# The interface of a minibinder with a bacterial ERAP1-like domain

The starting design is a helical minibinder of 92 residues, modelled against a bacterial ERAP1-like C-terminal domain-containing protein. All structures and outcomes described here come from computational prediction, and none is a laboratory measurement.

Target: MLERTLTRTISGEIRTQDAPFLVSAILGNVYGRELAWAFVKTNWEKMDQMFPKQGLRRMCGGIVSLATPELERDVRDFFTTRKIDLGGKTLDQYLEQLRIAVTVRERDSRALRAYLDGYR

Starting design: MSREEIIDQIVEIFEEIQDQALSGDPNEDSIEEIVEKFENPLRFADKNFSREILRAVIPAINFLLRRVKNSRSSRFLKKLKKAFARILKLYD

Modelled complex:
Amino acid sequence: MLERTLTRTISGEIRTQDAPFLVSAILGNVYGRELAWAFVKTNWEKMDQMFPKQGLRRMCGGIVSLATPELERDVRDFFTTRKIDLGGKTLDQYLEQLRIAVTVRERDSRALRAYLDGYR
Amino acid sequence: MSREEIIDQIVEIFEEIQDQALSGDPNEDSIEEIVEKFENPLRFADKNFSREILRAVIPAINFLLRRVKNSRSSRFLKKLKKAFARILKLYD
């Protein structure tokens, strides 16, 4: 179901002002976020051509939801390799928000483990 | 199940909670499953350790609740906190 929904975002079945929101929503879903991110990477050129620039930029805000160390690395590699520019400081701000989310996730998980390891 | 294995499972479940809440679109239908998974390792801990696990996880959820920005993640975490608080009362 999520794969079919993603495919429809670039098929012409969904209005181009709406499709970026749908992609972003799937990026925010823990079960679909990796599939959506792979879809964005694979179809970047098509999306860049189809979506209004503001819509594309807003869609990329969904990367702040990819809050694991592995996903953050993948995101940074993609934007760096492709030299993608979202205008102004928008990408830098999204990447900073993602960095913070990853840091909170890792710190809090580590603190819980350390507390339980130390309980006697 | 060893003490280390119990801790591993609890931390893994907490990481699932973090992933859902930080994603911005948590699956509220998964709450019952998450709670059931959390209760399983508690079967292998003594009563005092089970109580302490719950007393550690609830504040951890509160800390995460202060960091999320959207209503769906907040609702997801509040429902989980209520479920864990209810379970903690069984150890009183």
């Amino acid at each position: 179901m999520l794969e079919r929904t993603l495919t429809r975002t670039i098929s012409g079945e969904i209005r181009t002002q709406d499709a970026p929101f749908l992609v972003s929503a799937i990026l925010g879903n823990v079960y679909g976020r990796e599939l959506a991110w792979a879809f964005v990477k694979t179809n970047w050129e098509k999306m860049d051509q189809m979506f209004p620039k503001q819509g594309l930029r807003r869609m990329c805000g969904g990367i702040v939801s990819l809050a694991t160390p592995e996903l953050e690395r993948d995101v940074r590699d993609f934007f760096t390799t492709r030299k993608i520019d979202l205008g102004g400081k928008t990408l830098d701000q999204y990447l900073e928000q993602l960095r913070i989310a990853v840091t909170v996730r890792e710190r809090d998980s580590r603190a819980l483990r350390a507390y339980l390891d130390g309980y006697r | 199940m060893s003490r280390e294995e119990i801790i591993d499972q609890i931390v893994e479940i907490f990481e699932e909670i973090q992933d859902q809440a930080l994603s911005g679109d948590p699956n509220e239908d998964s709450i019952e499953e998450i709670v059931e998974k959390f209760e399983n390792p508690l079967r292998f801990a003594d009563k005092n350790f089970s109580r302490e696990i719950l007393r550690a996880v609830i504040p951890a959820i509160n800390f995460l609740l202060r960091r999320v920005k959207n209503s769906r993640s907040s609702r997801f975490l509040k429902k989980l906190k209520k479920a864990f608080a209810r379970i903690l009362k069984l150890y009183d």

The binder's helix 1 lies along the target's C-terminal helical stretch, from Arg105 to Asp117, and its far end reaches target Val30, Tyr31 and Arg33. Helix 3 runs alongside, meeting target Val104, Leu112, Tyr115 and Tyr119. Every substitution is in the binder, and each variant is built on and compared with the best design so far, initially the starting design.

## The target-facing side of helix 1

The first variant, Val11→Lys with Leu22→Phe, is far inferior by the score. Originally Val11 rests against target Arg113 and Leu22 against target Arg105, but the variant has no reliable placement. Lysine may be repelled by Arg113, or the larger ring at 22 may fit poorly.

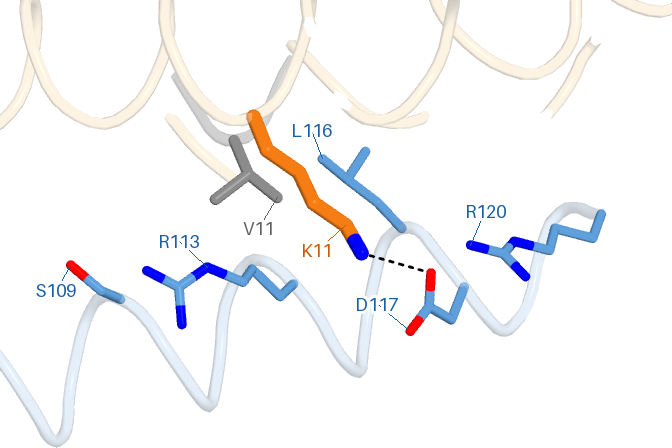
Val11→Lys near target Arg113 and Leu116, with the old side chain gray, the new one orange and target residues blue. Throughout, dashed lines are the polar contacts of just the one model drawn; the description keeps to bonds found in a majority of the models.

Combining Arg3→Asn, Val11→Leu, Phe14→Ala and Asp19→Asn is predicted to weaken binding greatly. No dependable complex emerges. Alanine removes the ring that covers target Asp108, Ser109 and Leu112, while asparagine at 19 removes the charge that pairs with target Arg33 and Arg105. Either loss could matter, as could the other substitutions.

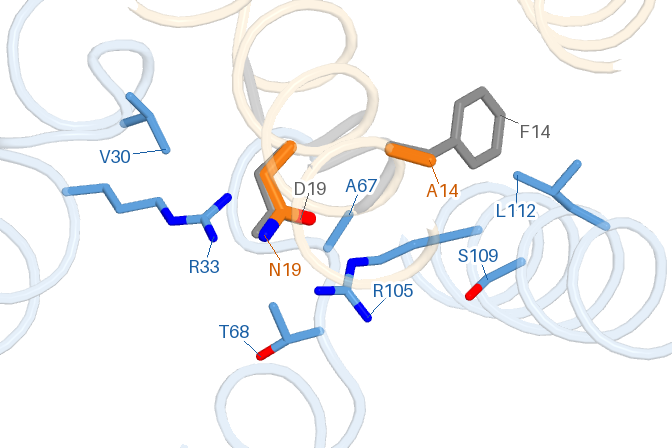
Asp19→Asn and Phe14→Ala, overlaid on the earlier design's pose, with target Arg33, Arg105 and Leu112.

A variant carrying Ile10→Phe, Asp19→Asn, Ala56→Val and Arg67→Leu is also much inferior by the score, and its position is uncertain. Besides neutralizing residue 19, it enlarges the side chains facing target Leu116 and Tyr115, which may crowd the interface, and replaces the arginine lying against target Val104.

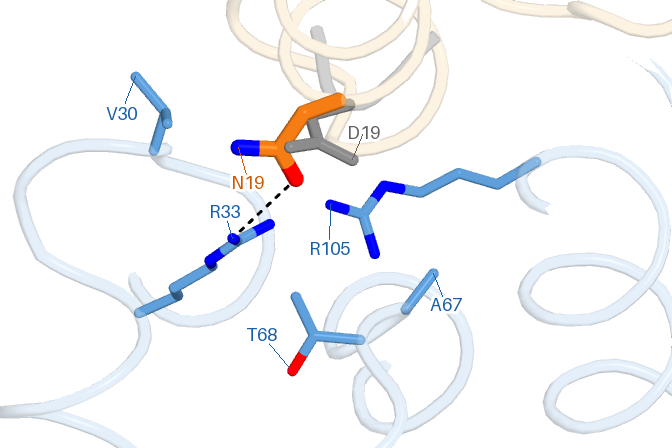
Asp19→Asn beside target Val30, Arg33 and Arg105.

With Glu16→Ala, Asp19→Asn, Val57→Pro and Arg67→Leu, predicted binding weakens sharply. The model again cannot place the binder with confidence. Asn19 is common to three such variants, which casts suspicion on it without isolating it. Here, proline could also distort helix 3 where Val57 meets target Leu112.

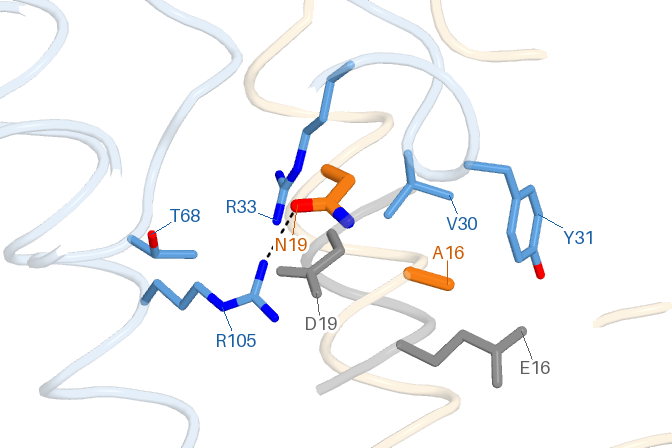
Asp19→Asn and Glu16→Ala near target Tyr31, Arg33 and Arg105.

Glu15→Phe together with Gln20→Arg is far inferior by the score. The original side chains hydrogen-bond to target Ser109 and Tyr31, respectively. Bulkier replacements may not suit these sites, but without a trustworthy pose the cause remains open.

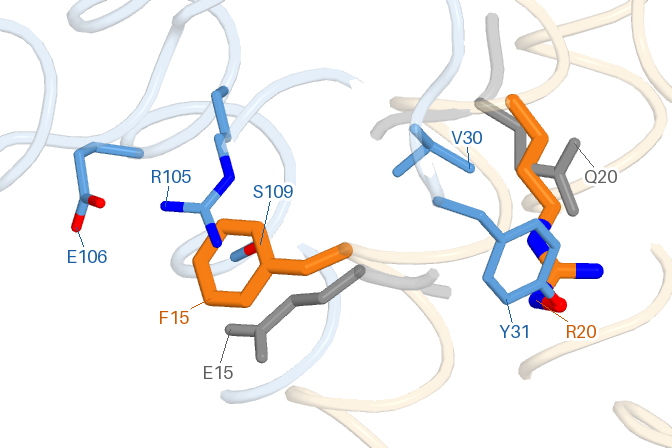
Glu15→Phe and Gln20→Arg with target Val30, Tyr31, Arg105 and Ser109.

## Contacts from target Arg105 to Arg120

Arg3→Gln, Asp8→Asn and Ile10→Thr leave predicted binding essentially unchanged, and are not kept. Residue 3 loses its hydrogen bond to the backbone of target Tyr119, but also sheds a positive charge near target Arg120. Asn8 hydrogen-bonds to target Arg113 in place of a salt bridge, and Thr10 still reaches target Leu116. This end of helix 1 appears tolerant of modest changes.

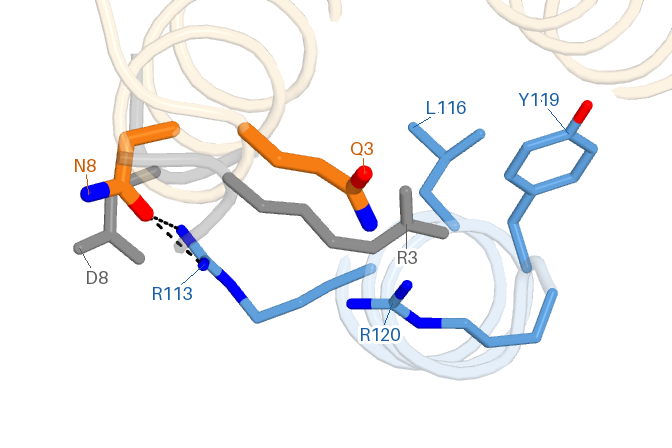
Arg3→Gln and Asp8→Asn near target Arg113, Tyr119 and Arg120.

The set Ile7→Tyr, Asp19→Arg, Glu52→Trp and Ile53→Trp is predicted to weaken binding severely. No credible arrangement is found. Arg19 would bring positive charge to target Arg33 and Arg105, and three large aromatic side chains would have to fit near target Tyr115 and Leu116. Repulsion and crowding are both plausible.

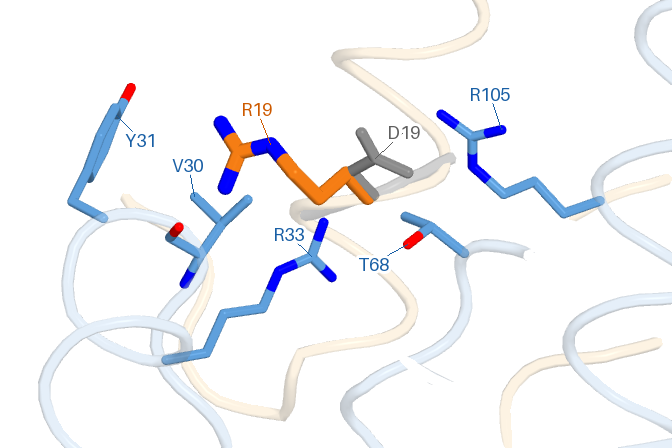
Asp19→Arg, superimposed on the earlier design's pose, beside target Arg33 and Arg105.

Gln18→Ile with Ala60→Arg is superior by the score and becomes the best design so far. Ile18 gives up a hydrogen bond to the backbone of target Arg105 but stays against that residue, although Leu22 loses contact with it. Arg60 reaches target Leu112, with which alanine made no steady contact. Both new side chains offer hydrocarbon surface, so improved packing may explain their joint gain.

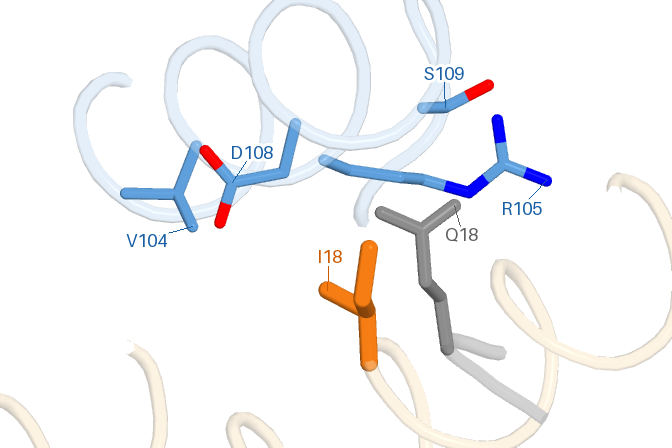
Gln18→Ile among target Val104, Arg105, Asp108 and Ser109.

Adding Glu15→Lys, Asp25→Gln, Asn48→Asp and Leu80→His is predicted to strengthen binding, and all four are carried forward. Lys15 still lies against target Arg105 and Ser109, but trades a salt bridge and a hydrogen bond for a like-charge approach to the arginine, which does not explain the gain. The loop may contribute: Gln25 sits more fully against target Gly28, and the backbone of Ser23 hydrogen-bonds to target Ser65. Asp48 only grazes target Tyr119, and His80 has no consistent target contact.

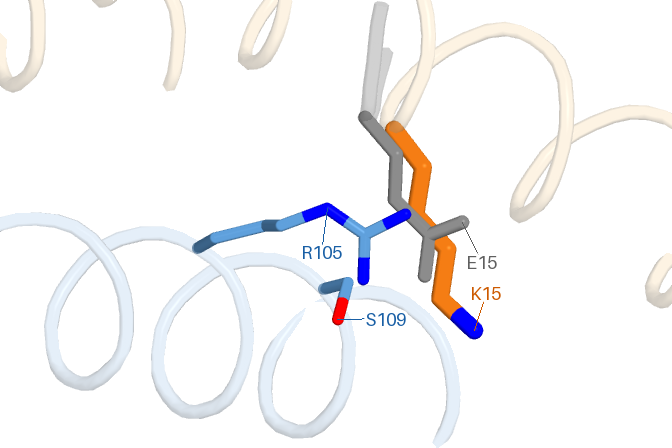
Glu15→Lys beside target Arg105 and Ser109.

Asp19→Glu, Gln25→Ala and Phe63→Leu yield a variant about level by the score, so the best design so far stands. Glu19 keeps the salt bridges to target Arg33 and Arg105, suggesting that charge matters more here than length. Ala25 leaves target Gly28, and Leu63 loses a marginal contact with target Asp108. New contacts, including binder Ile18 with target Val104, may compensate.

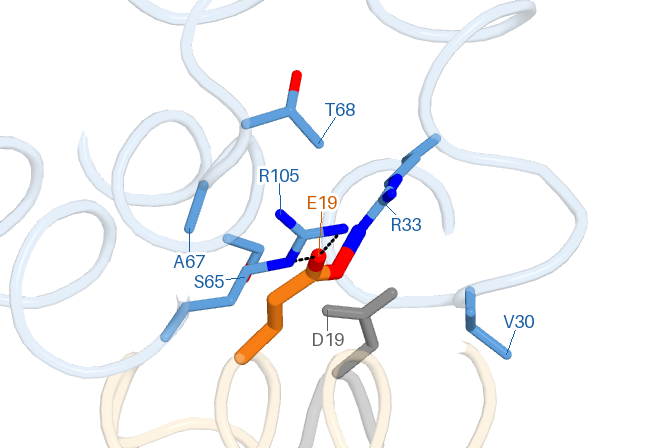
Asp19→Glu with target Arg33, Ala67 and Arg105.

## The ends and middle of helix 1

Under Arg3→Pro and Asn27→Leu, predicted binding is much weaker, and the binder has no well-defined position. Proline cannot reproduce the arginine's hydrogen bond to target Tyr119, yet Gln3 lost that bond without evident cost. A backbone effect of proline is possible, as is a disturbance of the loop, where Asn27 only brushed target Tyr31.

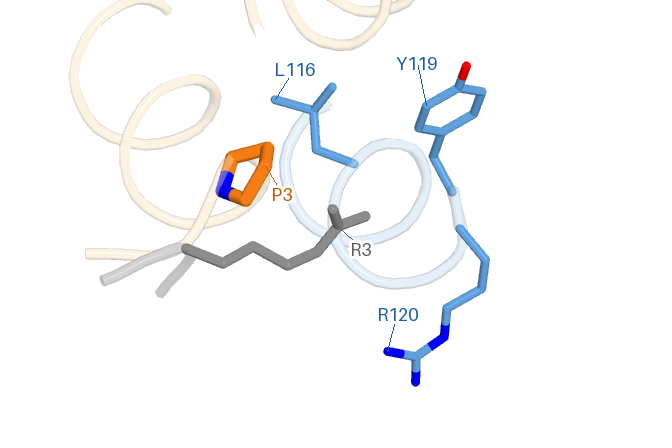
Arg3→Pro, placed on the earlier design's pose, near target Leu116, Tyr119 and Arg120.

Ile10→Met, Lys15→Thr, Ile53→Leu and Arg60→Lys together prove far inferior by the score. Met10 remains peripheral, Thr15 hydrogen-bonds to target Ser109, and Leu53 and Lys60 still meet target Leu116 and Leu112, respectively. Binder Arg3, Ile7 and Phe14 each lose a contact, hinting at a shift of helix 1, but these small differences hardly account for so large a drop.

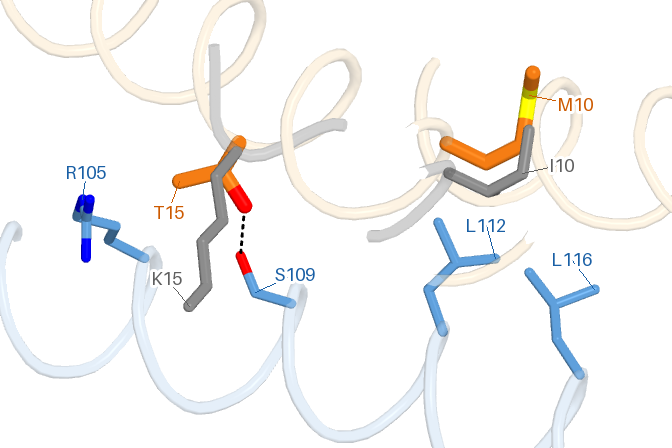
Lys15→Thr and Ile10→Met with target Arg105, Ser109, Leu112 and Leu116.

Phe14→Glu paired with Phe49→Tyr is predicted to weaken binding. Glu14 still touches target Leu112, but replaces the ring's broad coverage with a negative charge near target Asp108. Tyr49 retains target Tyr119 and adds a hydrogen bond to the backbone of target Leu116, making position 14 the likelier source of the loss.

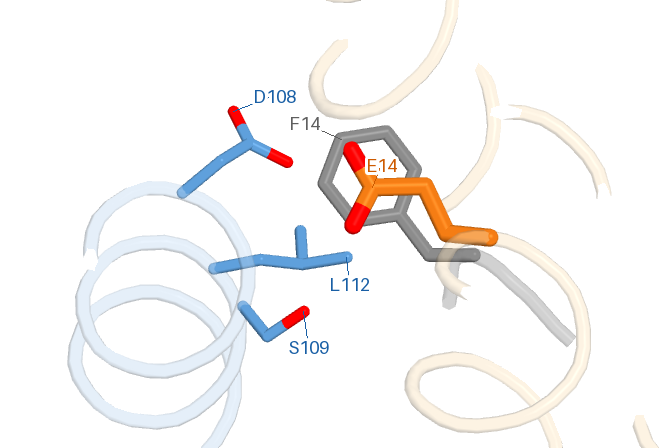
Phe14→Glu beside target Asp108, Ser109 and Leu112.

The variant with Phe14→Asn, Gln20→Met and Ser23→Asp is greatly inferior by the score. Asn14 hydrogen-bonds to target Asp108 but covers less surface than the ring. Met20 keeps target Val30 while losing the bond to target Tyr31, and Asp23 exchanges a backbone bond with target Ser65 for contacts with target Gly28, Asn29 and Val30. New polar contacts, including a salt bridge from binder Arg60 to target Asp108, apparently cannot offset what is lost.

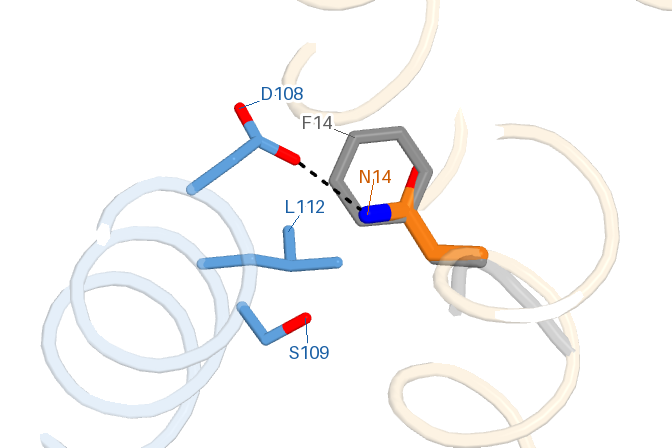
Phe14→Asn against target Asp108, Ser109 and Leu112.

Predicted binding weakens markedly with Val11→Ala, Gln20→Ser and Ser30→Gln. Ala11 keeps target Arg113 and forms a backbone hydrogen bond to target Ser109, but no longer reaches target Leu112. Ser20 loses target Tyr31 and scarcely meets target Val30, although Gln30 now rests against that tyrosine. Shrinking two side chains probably leaves the interface underfilled.

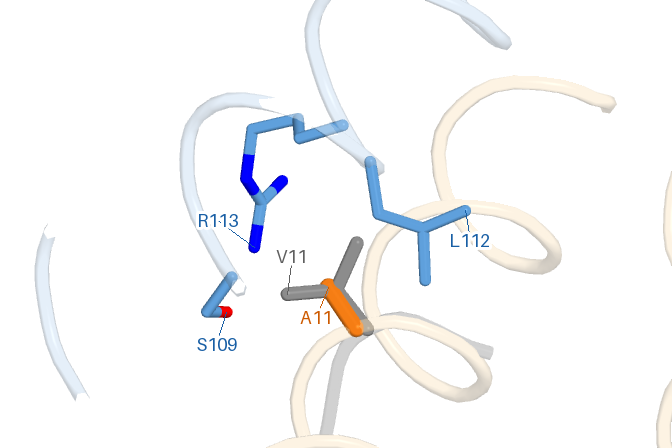
Val11→Ala near target Ser109, Leu112 and Arg113.

## The loop region facing target Gly28 and Tyr31

Arg3→Gln with Gln25→Tyr makes no appreciable difference to the score and is not retained. Gln3 again loses the bond to target Tyr119. Tyr25 lies against target Ala25 and Gly28, and both it and binder Gly24 form backbone hydrogen bonds with Gly28. These gains may be offset as binder Ser23 loses its bond to target Ser65 and Ile53 leaves target Leu116.

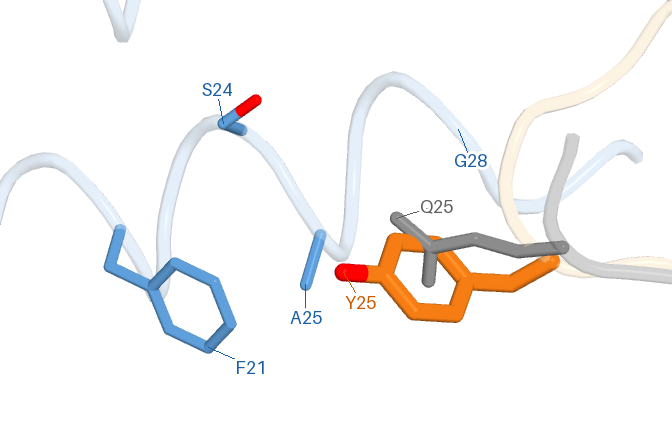
Gln25→Tyr with target Phe21, Ser24, Ala25 and Gly28.

Gln20→Val, Ser30→Thr and Lys47→Arg give a design that is superior by the score, and all three are kept. Val20 preserves contact with target Val30, a suitable nonpolar partner, while giving up the hydrogen bond to target Tyr31. Binder Thr30 and Glu16 now rest against that ring, Gly24 takes over the backbone bond to target Ser65, and Arg60 extends to target Tyr115. Arg47 makes no steady contact. Closer packing around Tyr31 may underlie the gain, though no substitution is isolated.

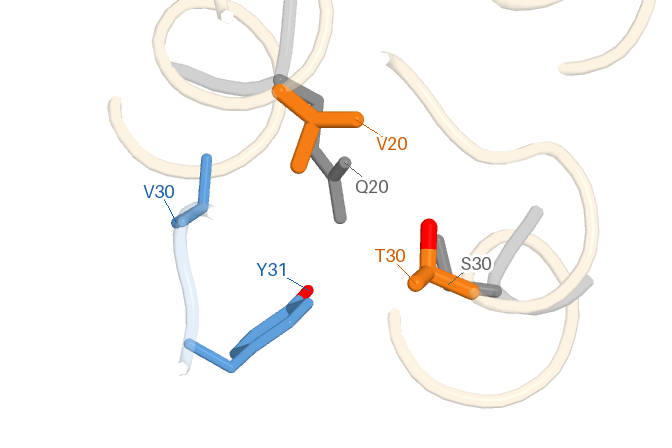
Gln20→Val and Ser30→Thr beside target Val30 and Tyr31.

## What the target asks of a binder

This last variant is the best overall, far superior to the start by the score, and its interface is predicted with confidence. It carries Glu15→Lys, Gln18→Ile, Gln20→Val, Asp25→Gln, Ser30→Thr, Lys47→Arg, Asn48→Asp, Ala60→Arg and Leu80→His.

Final design: MSREEIIDQIVEIFKEIIDVALSGQPNEDTIEEIVEKFENPLRFADRDFSREILRAVIPRINFLLRRVKNSRSSRFLKKHKKAFARILKLYD

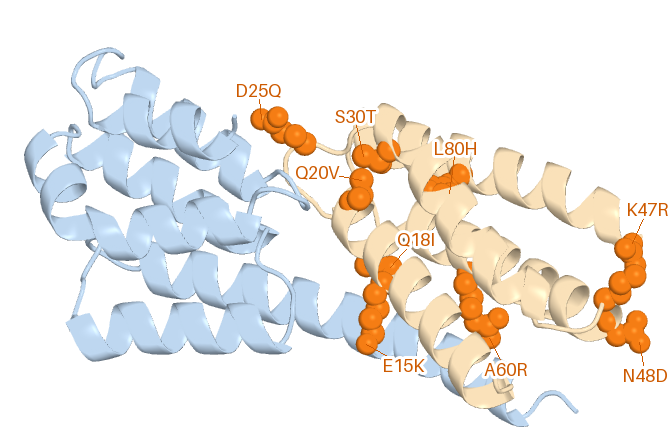
The final complex, with the target pale blue, the binder pale orange and side chains that differ from the start as orange spheres.

Because substitutions always come in groups, preferences at single positions are inferences. The predictions favor a binder whose helix 1 presents valine at 11 to target Arg113, phenylalanine at 14 to target Asp108, Ser109 and Leu112, and an acidic residue at 19 to target Arg33 and Arg105. They also favor compact, branched side chains at 18, 20 and 30, facing target Arg105, Val30 and Tyr31, respectively. On helix 3, the favored design has arginine at 60 across target Leu112 and Tyr115, supported by Phe49, Glu52, Ile53, Ala56 and Val57 along the target's Leu112 to Tyr119 surface.

Position 25 accepts varied side chains, and modest polar replacements are tolerated at 3, 8 and 10. The predictions argue against removing or reversing the charge at 19, replacing the ring at 14 with a small or polar group, and resizing residue 11. More tentatively, they disfavor proline in the contacting helices and added bulk facing target Tyr115 and Leu116.